Substitutions in a Nanobody Against an HMA Domain

The only histidine in the target sequence sits on a helix, where the starting nanobody's CDR1 and CDR3 loops meet it. The target is an HMA domain-containing protein. Every structure and effect on binding described here is a computational judgment of a modelled interface, not a measurement.

Target sequence: MTLALMALKLKVPNIACEDCAAKISNSIHVMEPDAKVDVDVSDKTVTVESAASEESIKQIIVAAGYQIEGY

Starting nanobody, numbered sequentially along the chain: QVQLVESGGGSVQAGGSLRLSCAASGNIDIIKAMGWFRQAPGKEREGVAALNVDSGTTYYADSVKGRFTVSLDNAKNTVYLQMNSLKPEDTALYYCAAAVNRLQSGRFSTETFIYWGQGTQVTVSA

CDR3 supplies most of the starting interface. Its V100, S105, S109, E111, I114 and Y115 face the target helix from E18 to H29, while its N101, R102 and Q104 reach the target segment from D38 to V41. In CDR1, N27 and I30 meet target D34 and H29, respectively. Each candidate is compared with its parent sequence, the best design so far.

1. After S to V at position 105 and Y to T at position 115, predicted binding deteriorates sharply. In the parent sequence, binder S105 hydrogen-bonds to target E18, and binder Y115 both rests against and hydrogen-bonds to target H29. Valine has no hydroxyl, and threonine lacks tyrosine's reach. Either loss could explain why no reliable complex emerges.

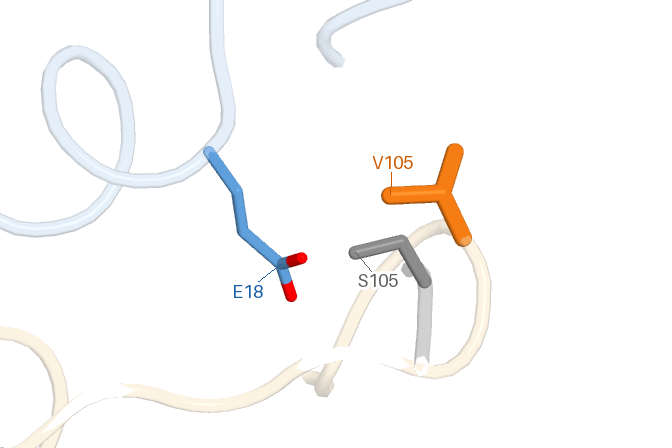
S to V at position 105, overlaid on the parent pose near target E18, with the old side chain gray, the new one orange and target residues blue. The close-ups each come from a single predicted structure, whose polar contacts are dashed; the text follows the consensus of the predictions, so the two can differ.

2. The predicted effect of I to V at position 30 and S to G at position 105 is, in a word, better. The shorter residue 30 lies against target D34 instead of H29. Glycine gives up the side-chain hydrogen bond to target E18 but keeps the backbone one, suggesting that the hydroxyl is dispensable. The credit cannot be divided, and both substitutions enter the parent sequence.

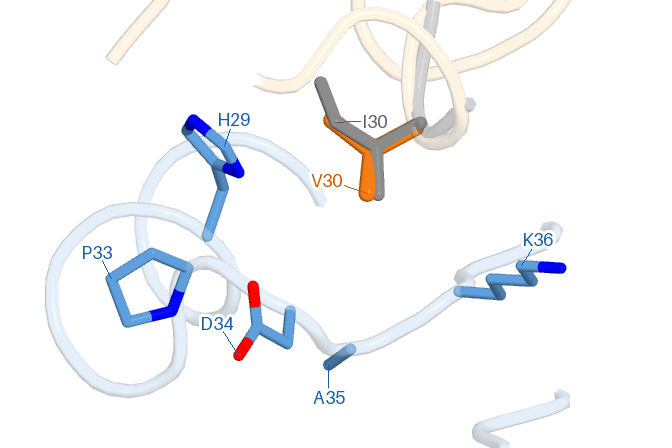
I to V at position 30, with target H29, P33, D34 and K36.

3. Binding after V to T at position 30 and R to H at position 102 is predicted to be much weaker. The candidate cannot be placed with confidence. Binder R102 forms salt bridges with target D38 and D40, which a shorter, mostly neutral histidine is unlikely to maintain. Threonine also adds polarity where binder V30 touches target D34.

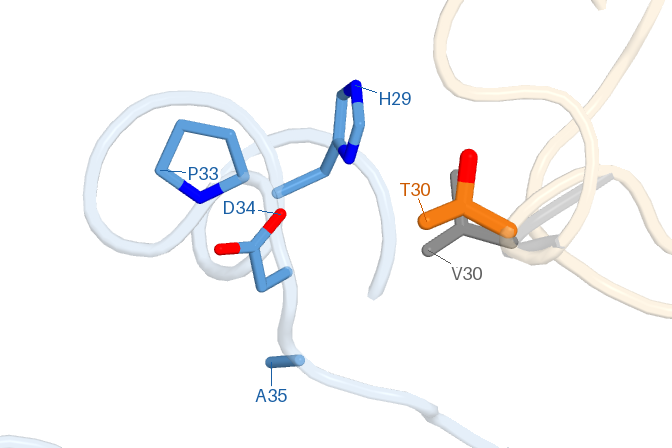
V to T at position 30, overlaid on the parent pose near target H29, P33 and D34.

4. If the binder takes on N to V at position 101 and Q to S at position 104, its engagement is expected to be severely impaired. Both original amides hydrogen-bond to the target backbone, N101 at target V39 and Q104 at target V39 and V41. Valine's side chain cannot form such bonds and serine is probably too short, which may explain the uncertain placement.

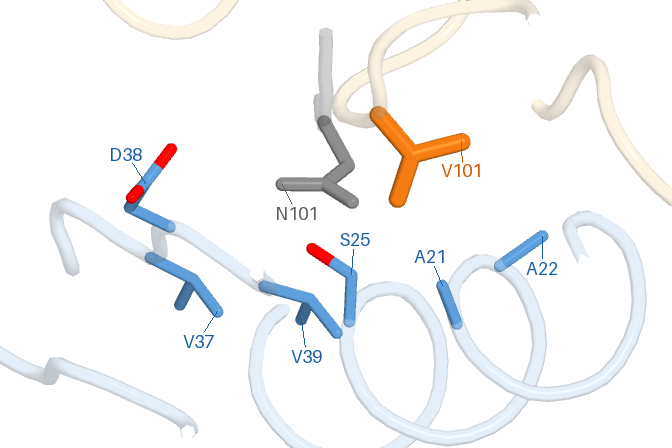
N to V at position 101, with target A21, A22, S25 and V39.

5. The model suggests that L to Y at position 103 and I to M at position 114 greatly hinder recognition. Residue 103 only grazes target E18 in either form, while methionine keeps the contact with target N26 and adds H29. Elsewhere, binder V30 gains contact with target H29, but binder G105 loses its bond to target E18 and binder E111 approaches the like-charged target D19. These last two shifts may outweigh the added packing.

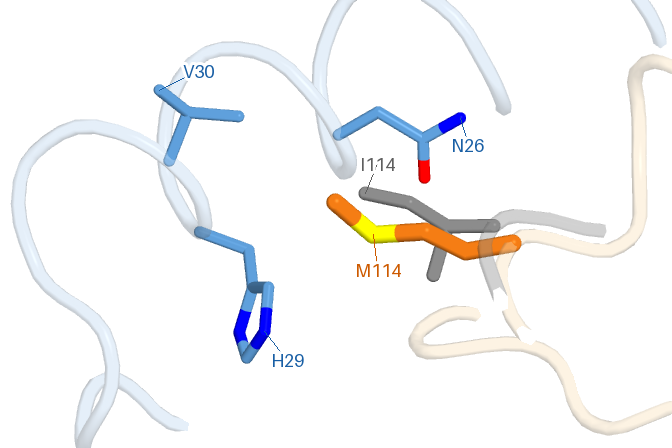
I to M at position 114, with target N26, H29 and V30.

6. The candidate with N to L at position 101 and R to V at position 102 is predicted to perform far worse than the parent sequence. Hydrocarbon side chains can supply neither the hydrogen bond to target V39 nor the salt bridges to target D38 and D40. Consistent with this, no convincing arrangement of the two proteins appears.

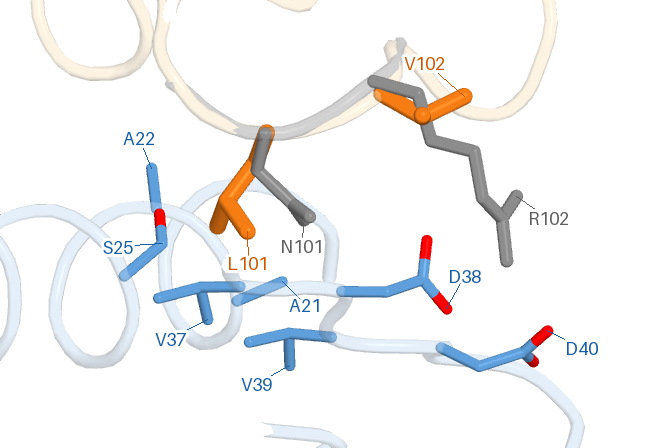
N to L at position 101 and R to V at position 102, overlaid on the parent pose near target S25, D38, V39 and D40.

7. After E to N at position 111 and T to I at position 112, predicted binding improves. Both old residues only skim the helix in the parent sequence. Now binder N111 makes a backbone hydrogen bond to target N26, and binder I112 settles against target E18 and A22. Removing a negative charge near target D19 and adding nonpolar surface may both help. The pair is carried forward.

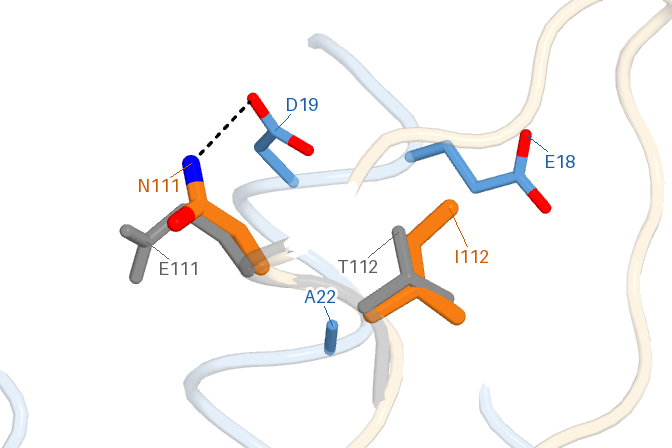
E to N at position 111 and T to I at position 112, with target E18, D19 and A22.

8. For R to K at position 107 and N to Y at position 111, the one-word prediction is worse. Residue 107 remains at the fringe of target E18. Tyrosine keeps the backbone bond to target N26 and adds packing against target A22 and K23, while binder I114 gains contact with target H29. These contacts do not explain the decline.

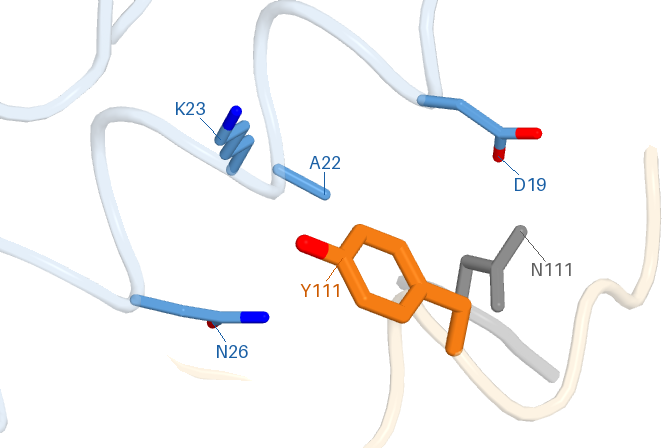
N to Y at position 111, with target D19, A22, K23 and N26.

9. Computed binding after N to V at position 101 and I to V at position 112 is much weaker. The first substitution removes the amide that bonds to target V39, and the second trims the side chain covering target E18 and A22. Without a dependable model of the complex, the resulting contacts are unknown.

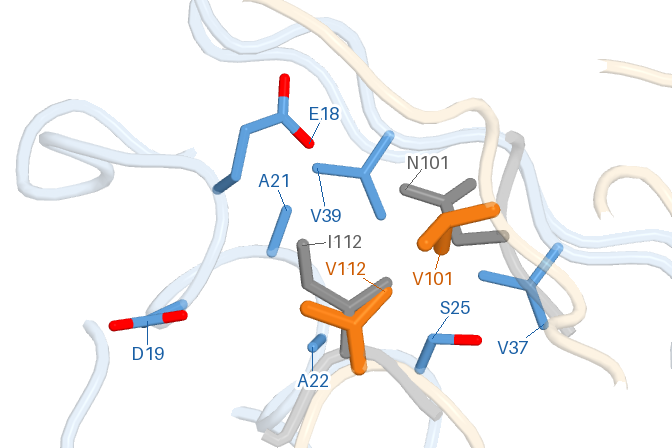
N to V at position 101 and I to V at position 112, with target E18, A22, S25 and V39.

10. If the binder takes on G to F at position 105 and N to R at position 111, its engagement is expected to be roughly preserved. Phenylalanine lies against target E18 and V41 but loses the backbone bond to E18. Arginine adds a salt bridge to target D19 and retains the backbone bond to target N26. Gains and losses may cancel, and the parent sequence stays unchanged.

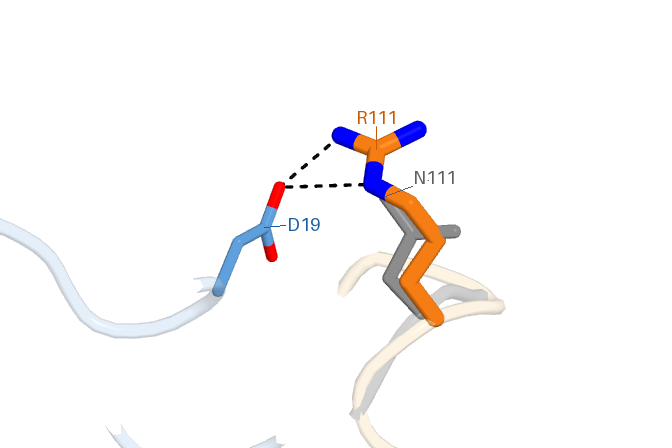
N to R at position 111, with target D19.

11. Modelling suggests that N to V at position 101 and I to L at position 114 strongly hinder recognition. Valine nestles against target A21, A22 and S25, but the hydrogen bond to target V39 is gone. Leucine touches target N26 and H29, and binder V30 also reaches that histidine. Extra helix packing seems a poor exchange for the bond to the strand, although leucine may carry its own cost.

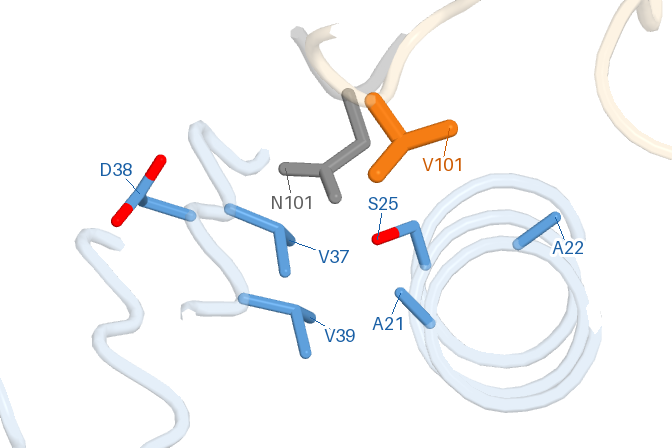
N to V at position 101, with target A21, A22, S25 and V39.

12. With D to N at position 29 and I to P at position 112, the candidate is predicted to fall far below the parent sequence. Binder D29 scarcely meets target K36, whereas binder I112 rests on target E18 and A22. Proline could disturb that packing by constraining the loop, but the complex is too uncertain to confirm this, and the lost charge may also matter.

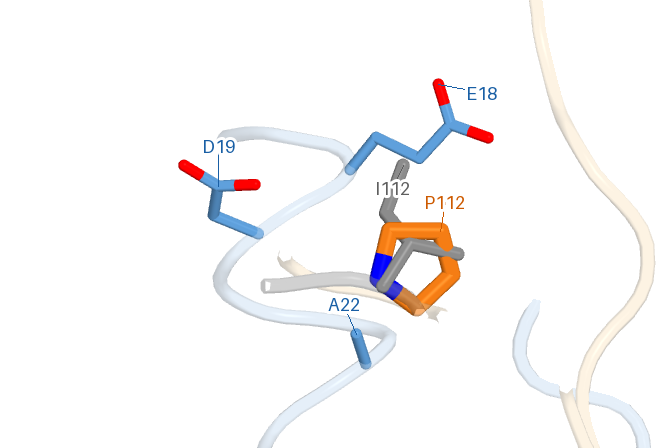
I to P at position 112, overlaid on the parent pose near target E18, D19 and A22.

13. After N to Y at position 27 and L to Q at position 103, predicted binding deteriorates greatly. Binder N27 hydrogen-bonds to target D34 and the backbone of target P33, a geometry that a bulky ring probably cannot copy. Binder L103 hardly contacts the target, though it might support the shape of CDR3. The candidate has no well-defined placement.

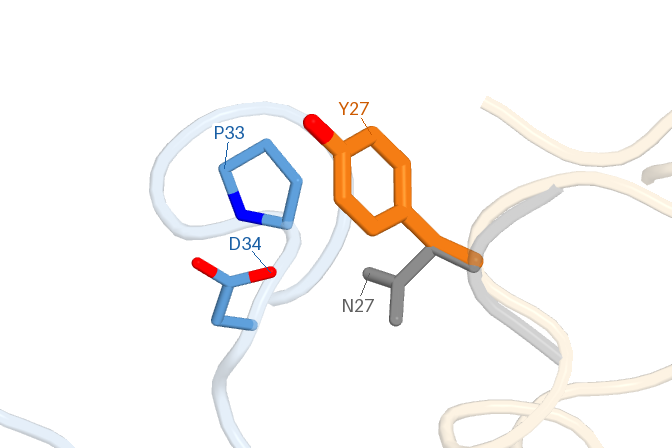
N to Y at position 27, overlaid on the parent pose near target P33 and D34.

14. The prediction for Q to S at position 104 and I to L at position 114 is, in short, much worse. Binder Q104 packs against target E18 and V41 while bonding to the backbone of target V39 and V41, a span that serine is unlikely to cover. Leucine also changes the shape presented to target N26. No trustworthy complex results.

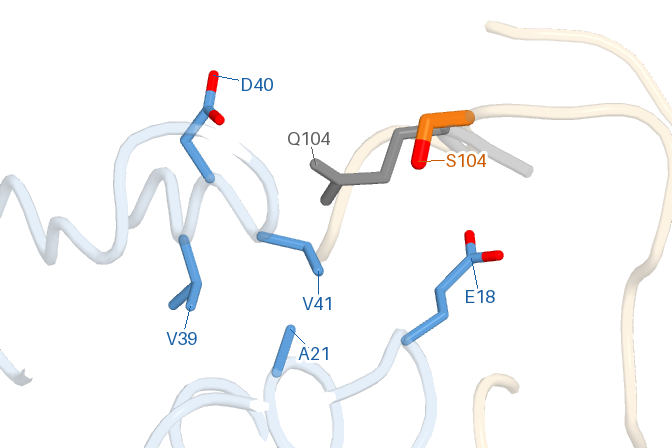
Q to S at position 104, overlaid on the parent pose near target E18, V39 and V41.

15. Binding after V to T at position 100 and Q to S at position 104 is computed to be far weaker. Threonine puts a hydroxyl where binder V100 presses against target S25 and H29, and serine again removes the long amide that reaches the target backbone. Either change may contribute to the candidate's poorly determined orientation.

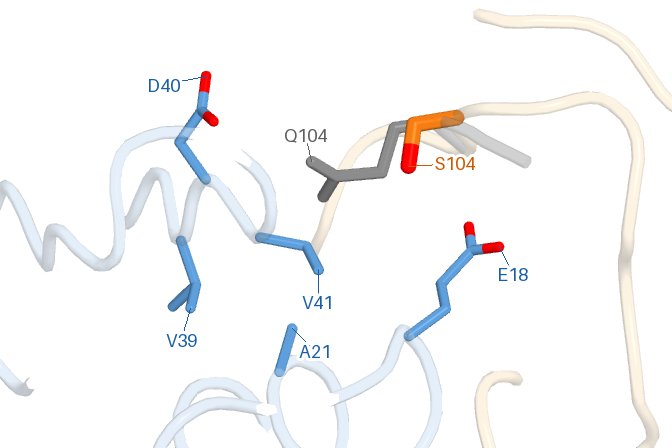
Q to S at position 104, superimposed on the parent pose beside target A21, V39 and V41.

16. If the binder takes on Q to S at position 104 and N to E at position 111, its engagement is predicted to be badly impaired. Again there is no reliable placement. Glutamate restores a negative charge near target D19, but earlier parent sequences form a modelled interface despite it. Suspicion therefore falls mainly on losing the glutamine's bonds to target V39 and V41, although that substitution is never tested alone.

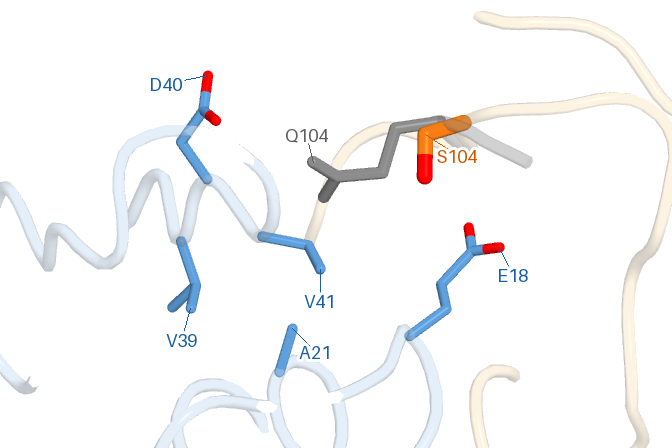
Q to S at position 104, laid onto the parent pose with target E18, V39, D40 and V41.

The best design is candidate 7, whose predicted binding is far better than that of the starting nanobody and whose interface is modelled with confidence. It carries I to V at position 30, S to G at position 105, E to N at position 111 and T to I at position 112.

Final sequence: QVQLVESGGGSVQAGGSLRLSCAASGNIDVIKAMGWFRQAPGKEREGVAALNVDSGTTYYADSVKGRFTVSLDNAKNTVYLQMNSLKPEDTALYYCAAAVNRLQGGRFSTNIFIYWGQGTQVTVSA

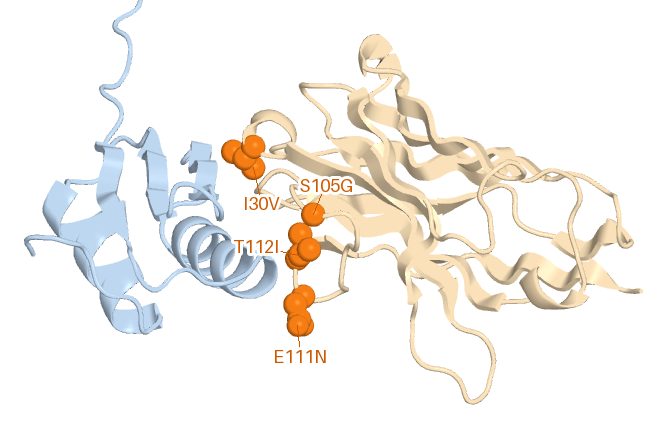
The final complex, with the target pale blue, the binder pale orange and side chains that differ from the start as orange spheres.

Against this target, the predictions favor a binder that meets the strand with precise polar contacts: the amides of N101 and Q104 for the target backbone, and the positive charge of R102 for target D38 and D40. Along the helix, they favor nonpolar packing from binder V100, I112 and I114, with Y115 against target H29 and S109 bonded to target D19. In CDR1, the compact N27 and V30 suit the target loop around D34.

Binder positions 105 and 111 appear more adaptable, since glycine and asparagine serve well and phenylalanine paired with arginine is comparable. Because all substitutions come in pairs, each individual preference remains an inference. The predictions argue against shortening or removing the polar groups at positions 101, 102 and 104, placing an acid near target D19, or trading the hydrogen bonds to the strand for extra packing.